Researcher: The target is a bacterial polymerase nucleotidyl transferase domain-containing protein, with this sequence: MKYTTKNWIDTANYDIKTAVAETRQTIKSIIRKYICNLASLGISIQKVILFGSYANGTFTKDSDIDIAVISNEFEKMRLWDKAKYLGRAARGIPYPIEAIGVSPSEFEKSRQGTLIDEVKRNGIEIQI

The starting design is a 64-residue minibinder: MMTIREHFEKIAEAVRAKAGLSPRSLLERTERYLRENEDEEEDEDVNLAIRIIINFLELELESQ

Predicted complex (target, then binder):
């Protein structure tokens, strides 16, 4: 039988600094897994931006994690091809991720009032 | 398979069990921690994690 490793939280020891570190790592690991899956499909990501309810602290129990993934590979890709890769990359991730795929050109040239503009104004870049 | 919400519920339960504090007291402590650490600009990820914990605790309070 293999030794079960449990999070220090299961030992009933807690402080806020440790909880923050664990939360930070959990969020980053979920996003990094998704990015790693995209990379395995040939989509190398240059920038990842968290936006929406998780970024502004208004999520509910039913909220998805909203991310924008910026890649050169999206510059000449048709919309349904993007959706295919984004959907495949979500396989095996135990949380609902809503990803949008954005080319660097779309990101730089976004117009006011668009979703990409909201991402630029209100999003939080995640270091990958 | 554990969701991110289930992860945060586990954290909140451990905080309440260990500290013996009310959900409101936990929220107030967490908000204080955020204010004391916001000037560490290099750790936007840390500030994000704190805000997520705060929102989770607020949801717990509203469900009481």
């Amino acid at each position: 039988m293999k030794y079960t490793t449990k999070n220090w939280i299961d030992t009933a020891n807690y402080d806020i600094k440790t909880a923050v570190a664990e939360t930070r790592q959990t969020i980053k690991s979920i996003i990094r897994k998704y990015i790693c899956n995209l990379a395995s499909l040939g989509i190398s990501i240059q920038k990842v931006i968290l936006f929406g309810s998780y970024a502004n602290g208004t999520f509910t129990k039913d909220s998805d994690i909203d991310i924008a993934v910026i890649s050169n590979e999206f510059e000449k890709m048709r919309l349904w091809d993007k959706a295919k890769y984004l959907g495949r990359a979500a396989r095996g991730i135990p949380y609902p991720i809503e990803a949008i795929g954005v080319s660097p050109s779309e990101f730089e040239k976004s117009r006011q009032g668009t979703l990409i503009d909201e991402v630029k104004r209100n999003g939080i870049e995640i270091q990958i | 398979m554990m969701t991110i919400r289930e992860h945060f519920e586990k954290i909140a339960e451990a905080v309440r069990a260990k500290a013996g504090l009310s959900p409101r007291s936990l929220l107030e402590r967490t908000e204080r921690y955020l204010r004391e650490n916001e000037d560490e600009e290099e750790d936007e990820d840390v500030n994000l994690a704190i805000r997520i914990i705060i929102n989770f605790l607020e949801l717990e309070l509203e469900s009481q």

Where do they meet?

Modeller: The binder's three helices gather around the target helix bearing I16, V20, T23 and I27. Nearby, the target offers positively charged R24 and K28, and loops carrying F59, Y95 and I124. Every structure and outcome here is a computed estimate, untested by experiment.

Researcher: Each round makes swaps in the binder and compares the result with the working design, the best so far. What does K18S+I53R+L59K do?

Modeller: Predicted binding is reduced, and the variant's placement is uncertain. Originally, K18 meets target Y14, I53 meets target A19, V20 and T23, and L59 meets target F59 and T60. Putting charges on largely nonpolar surfaces may be costly, but no single swap can be blamed.

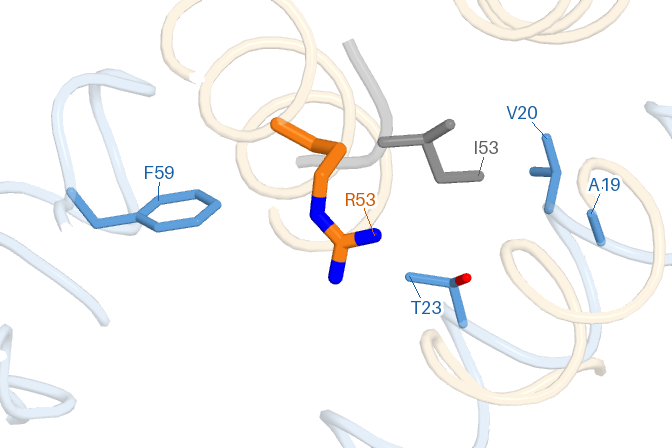
I53R overlaid on the earlier pose near target A19, V20, T23 and F59, with the old side chain gray, the new one orange and target residues blue. Throughout, dashed lines are the polar contacts of just the one model drawn; only those that persist from model to model count as bonds in the text.

Researcher: What about F8A?

Modeller: The modelled interaction gets weaker, with no reliable placement. F8 rests against target T23 in the working design. Alanine removes the whole ring, probably leaving a gap where the first helix meets the target.

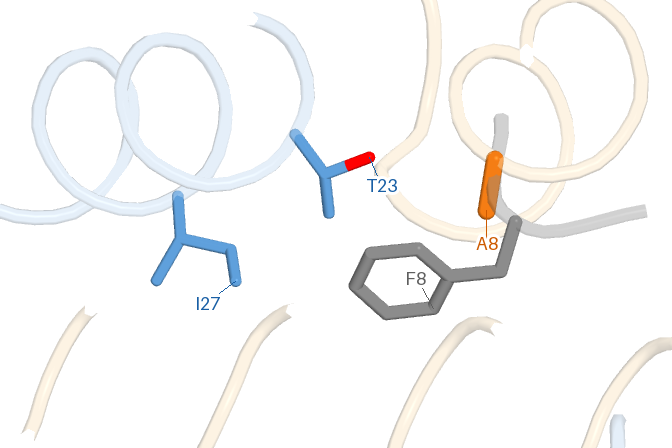
F8A beside target T23 and I27.

Researcher: And I4Q+H7N?

Modeller: It is predicted to bind worse, and its position is unresolved. I4 sits among target I27, I30, I65 and Y95, a hydrophobic cluster likely to suit glutamine poorly. H7 only grazes target E22, T23 and T26, though its swap could also contribute.

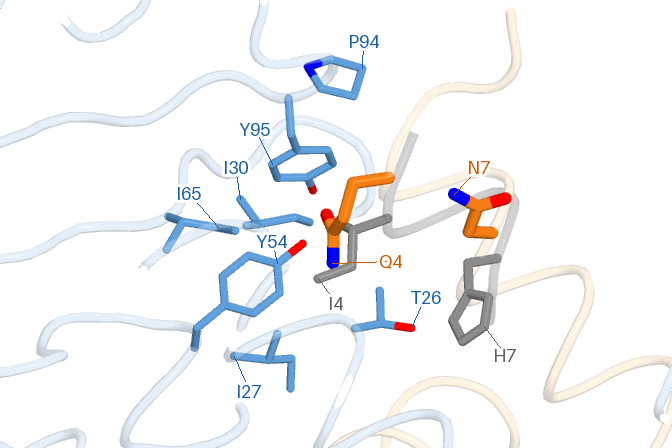
I4Q+H7N overlaid on the earlier pose, near target T26, I27, I30, I65 and Y95.

Researcher: How does I53L fare?

Modeller: Predicted binding is essentially unchanged, so the swap is not kept. Leucine preserves the size and hydrophobic character that I53 presents to target A19, V20 and T23, but the model is too uncertain to show its contacts.

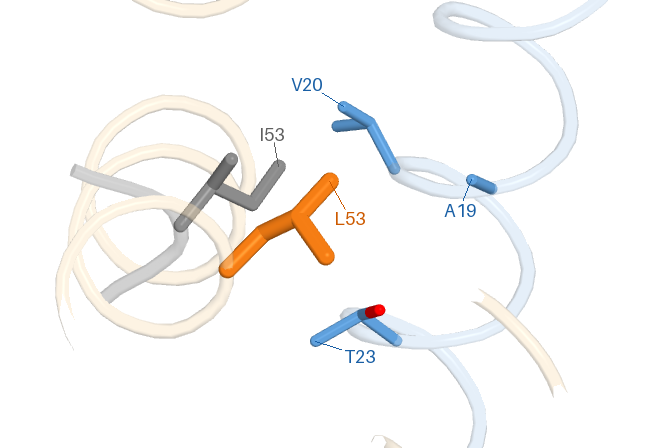
I53L beside target A19, V20 and T23.

Researcher: What comes of R5K+A14G+I52E?

Modeller: Predicted binding is weaker, without a dependable arrangement. R5 and A14 make only marginal contact, whereas I52 lies against target T23, I27 and F59. Glutamate could be hard to bury there, and glycine may also loosen the first helix.

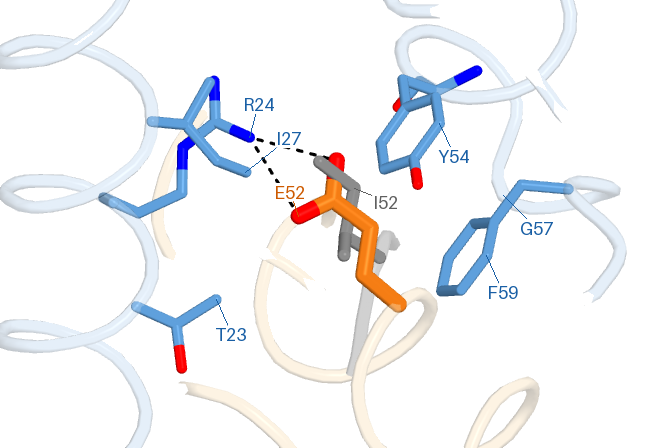
I52E near target T23, R24, I27 and F59.

Researcher: And T30W?

Modeller: This variant is predicted to bind worse. T30, in the second helix, touches target I16. The much larger tryptophan may not fit, although the modelled complex is too uncertain to establish a clash.

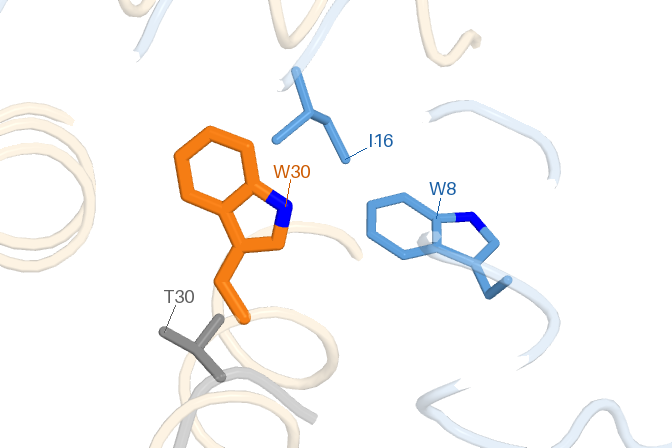
T30W near target W8 and I16.

Researcher: What happens with D45E?

Modeller: The modelled interaction gets stronger, and this becomes the working design. D45, in the third helix, already forms salt bridges with target R24 and K28. Glutamate keeps them, reaches target I126 and hydrogen-bonds to the backbone of target Q127. Its extra methylene seems to supply useful reach with the same charge.

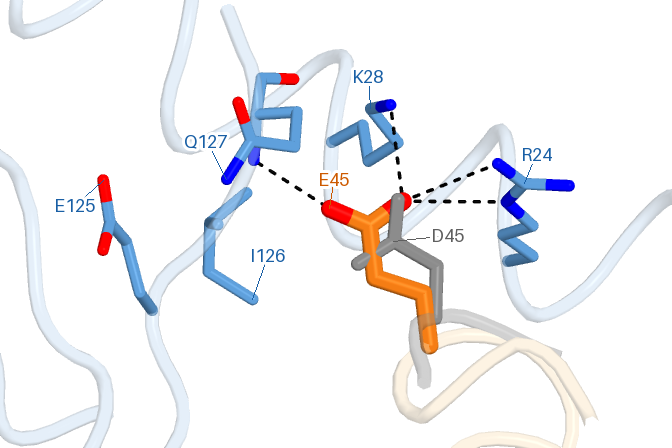
D45E among target R24, K28, I126 and Q127.

Researcher: Next, V46D+I53L?

Modeller: Predicted binding is greatly improved, and both swaps carry forward. V46 simply rests against target R24, while aspartate forms a salt bridge with it. L53 keeps target A19 but has less contact with target V20 and T23. Elsewhere, binder I11 gains target E22 and binder V15 gains target D15. Since I53L alone made little difference earlier, the new charge pair is the likelier cause, though V46D is not isolated.

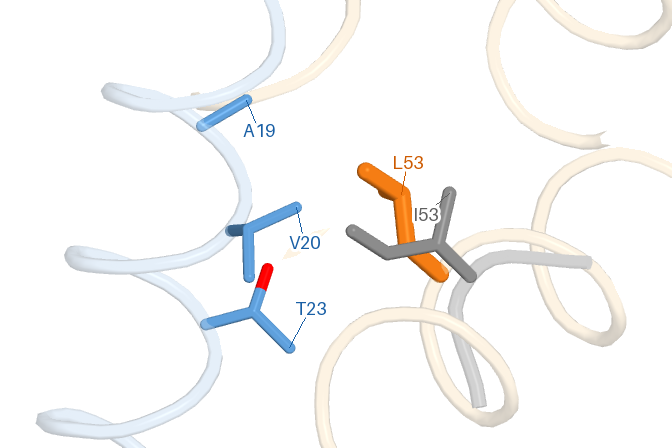
I53L beside target A19, V20 and T23.

Researcher: What does H7Q do?

Modeller: It is predicted to bind better and joins the working design. Histidine by now lies against target T26. Glutamine keeps that contact and adds a hydrogen bond to target Y95, while neighbouring binder F8 gains target I27. The flexible amide appears well suited to reaching a polar partner beside the hydrophobic cluster.

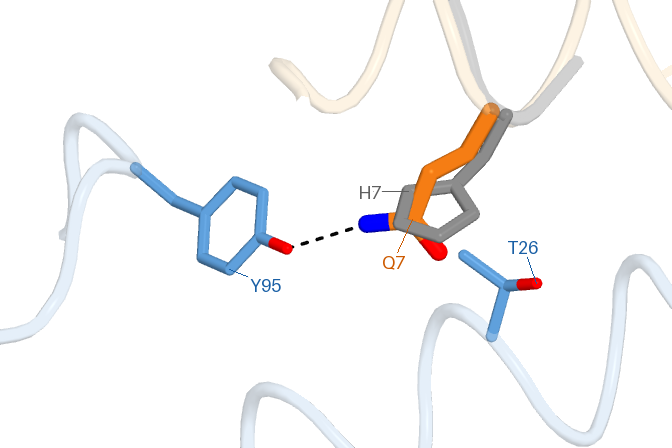
H7Q with target T26 and Y95.

Researcher: How about F8I+V15L?

Modeller: Predicted binding is reduced. F8 spans target T23, T26 and I27, but isoleucine retains only T23. L15 adds target I16 to valine's contacts with target D15 and A19. Binder N55 also loses target G57 and T58. Together with F8A, this suggests that position 8 needs the ring's breadth, though two swaps are involved here.

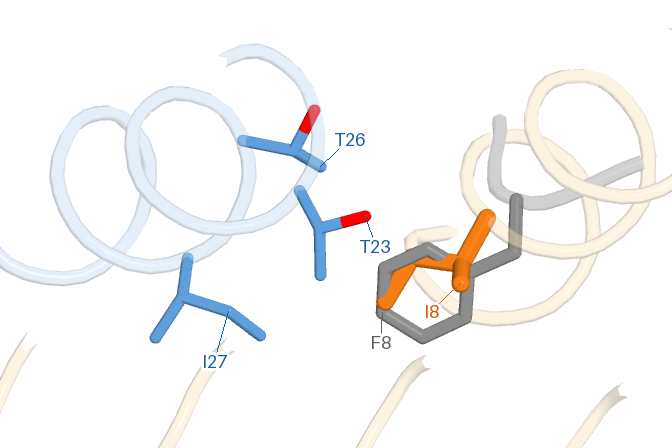
F8I beside target T23, T26 and I27.

Researcher: And T3S+V15L+L34Q?

Modeller: Predicted binding stays about the same, so none is kept. L15 again reaches target I16, but binder Y33 loses target V20 and binder L48 loses target I124, so gains and losses may cancel. Position 3 gives up a faint contact with target Y95, and position 34 has no lasting target contact either way.

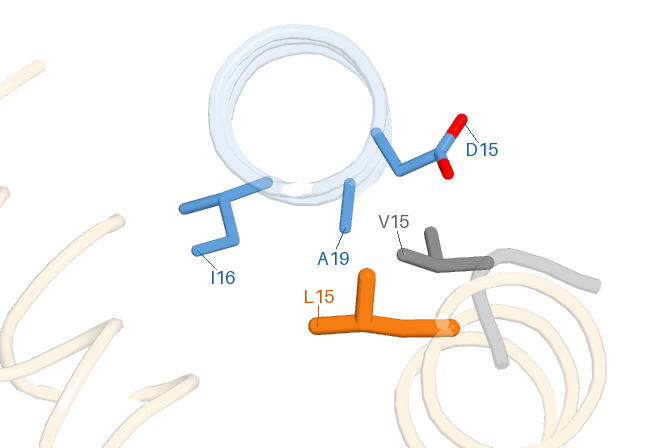
V15L near target D15, I16 and A19, in the variant with T3S and L34Q.

Researcher: What about V15L+L59Q?

Modeller: The modelled interaction is essentially unchanged, and the working design stands. L15 adds target I16 once more, while Q59 only brushes target F59 and T60, which leucine lay against. Either the effects offset each other or neither matters much. Two neutral results with V15L make F8I the likelier cause of the earlier decline.

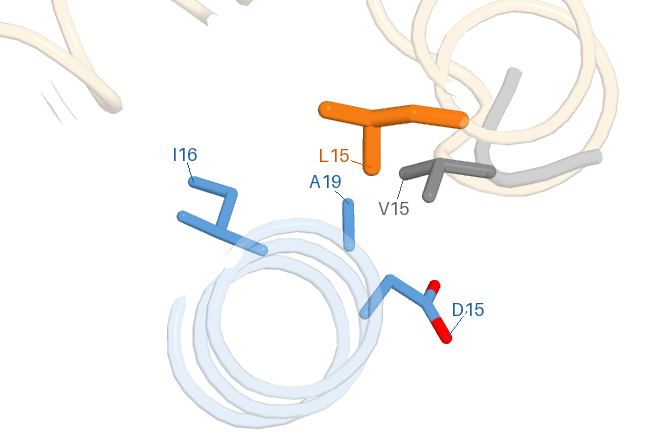
V15L near target D15, I16 and A19, in the variant with L59Q.

Researcher: What follows from L26F+E36L+E45M?

Modeller: Predicted binding is much weaker, and the binder cannot be placed with confidence. Methionine cannot make E45's salt bridges with target R24 and K28, a plausible major cost. However, L26F also adds bulk beside target I16, and E36L removes a charge at the fringe near target N13.

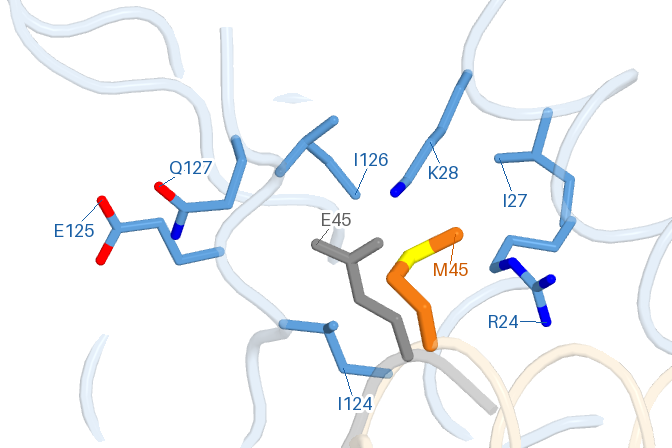
E45M among target R24, K28, I126 and Q127.

Researcher: And T30I+E45D?

Modeller: It is predicted to bind far worse, with no trustworthy arrangement. Aspartate keeps the charge but presumably gives up glutamate's reach to target I126 and Q127, reversing the earlier gain. T30 only skims target I16 at this stage, and a bulkier isoleucine might add to the loss.

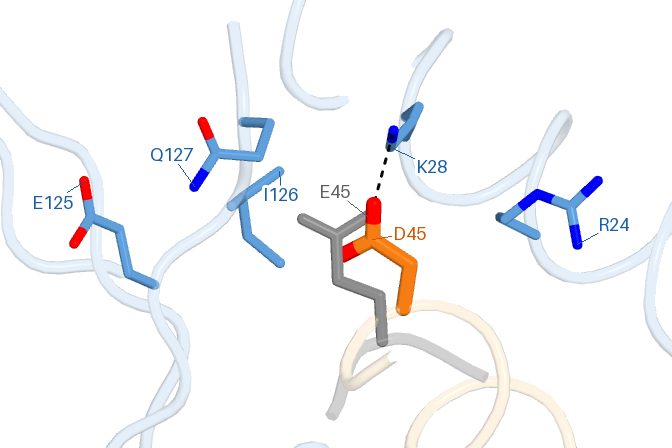
E45D near target R24, K28, I126 and Q127.

Researcher: How does E36M+L48R fare?

Modeller: The modelled interaction gets much weaker, and the binding position is in doubt. L48 nestles among target L50, A55 and I124. Arginine would bring a long, charged side chain into that hydrophobic patch. This seems a likelier problem than changing E36, which hardly reaches target N13.

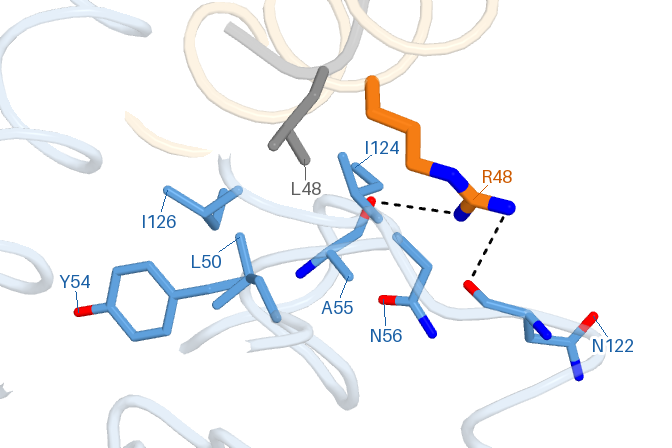
L48R near target L50, A55, I124 and I126.

Researcher: What about E36T+E44G?

Modeller: Predicted binding is reduced. E44 leans on target I124, a contact glycine all but loses, and T36 loses glutamate's faint contact with target N13. Glycine may also loosen the start of the third helix, right beside binder E45 and D46.

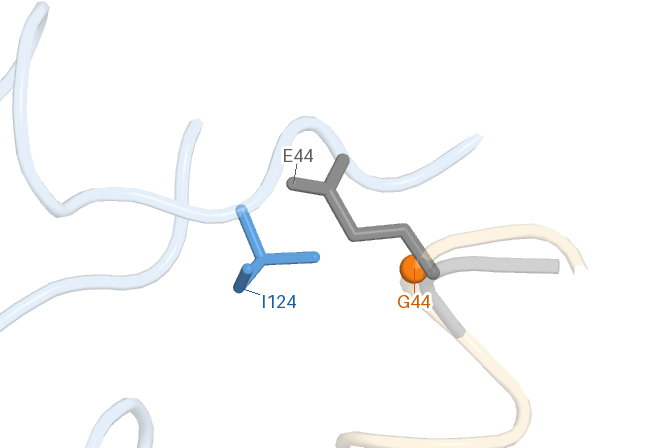
E44G beside target I124.

Researcher: And I11T?

Modeller: This one is predicted to bind much worse. I11 touches target A19 and E22, while threonine retains only E22, and binder Y33 loses target V20. A smaller, more polar side chain probably covers the target helix less well, though these modest contact changes do not fully explain so large a drop.

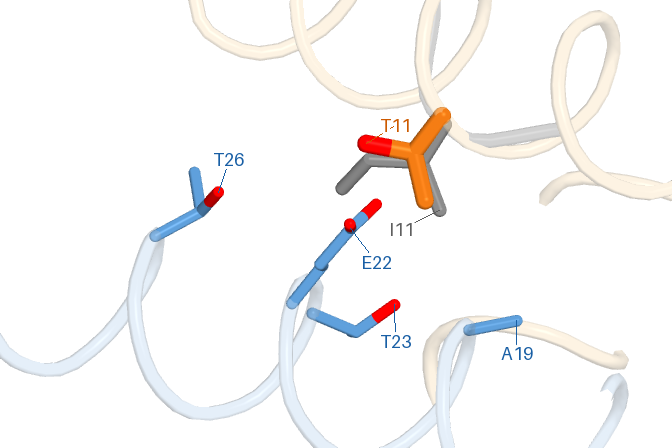
I11T near target A19, E22, T23 and T26.

Researcher: What does T3S do alone?

Modeller: Predicted binding is effectively unchanged, and T3 stays. Both threonine and serine merely graze target Y95 from the binder's opening loop, so the methyl group appears to contribute little.

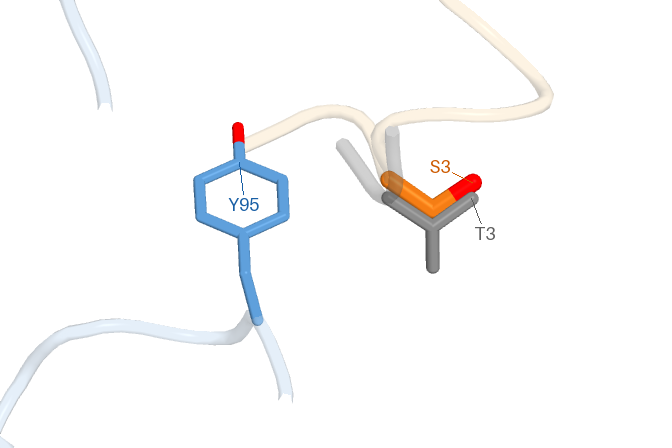
T3S near target Y95.

Researcher: And R5Y+A19M+F56I?

Modeller: Predicted binding is stronger, and all three are kept. R5 has no consistent target contact, whereas tyrosine lies along target F59, T60 and K61. Binder A19 hardly reaches target D15, while methionine extends to target A12, D15 and I16. I56 meets target F59 more closely than phenylalanine did. Broader coverage at the edges probably outweighs losses such as binder I52's contact with target I27, but the credit cannot be divided.

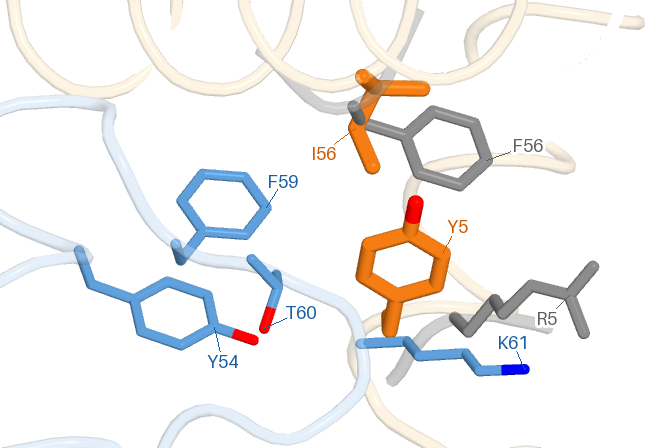
R5Y and F56I near target Y54, F59, T60 and K61.

Researcher: Which design comes out best overall?

Modeller: That one, carrying R5Y+H7Q+A19M+D45E+V46D+I53L+F56I. It is predicted to bind far better than the start, with a confidently modelled interface. Its sequence is: MMTIYEQFEKIAEAVRAKMGLSPRSLLERTERYLRENEDEEEDEEDNLAIRILINILELELESQ

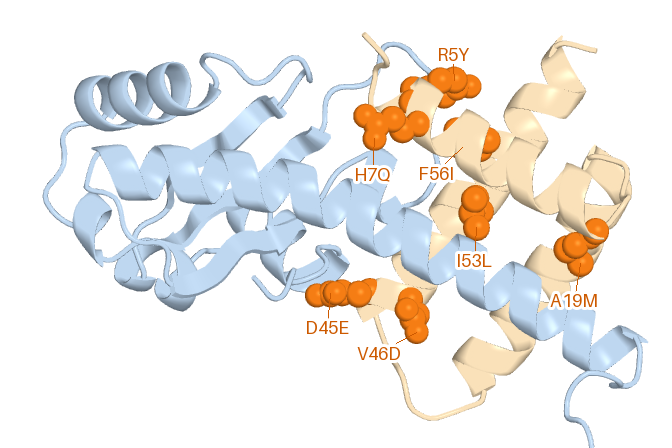
The final complex, with the target pale blue, the binder pale orange and side chains that differ from the start as orange spheres.

Researcher: So what does this target want from a binder?

Modeller: The predictions favor a hydrophobic face with acidic and polar groups at its rim. In the binder's first helix, I4, F8 and I11 cover the target helix from A19 to I30, and single swaps support keeping the ring at 8 and isoleucine at 11. In the third, L48 meets target L50 and I124, while A49, I52 and L53 lie around target T23.

At the rim, they favor glutamate at binder 45, long enough to link target R24 and K28 with the Q127 backbone, and probably aspartate at 46 facing target R24. Glutamine at 7 suits target Y95. Binder Y5, M19 and I56 extend the coverage, with support only as a group.

They argue against shrinking binder 8 or 11 and against tryptophan at 30. Less certainly, because the swaps came in combinations, they disfavor charged or polar side chains at 4, 48, 52 and 53, glycine at 44 and losing the charge at 45.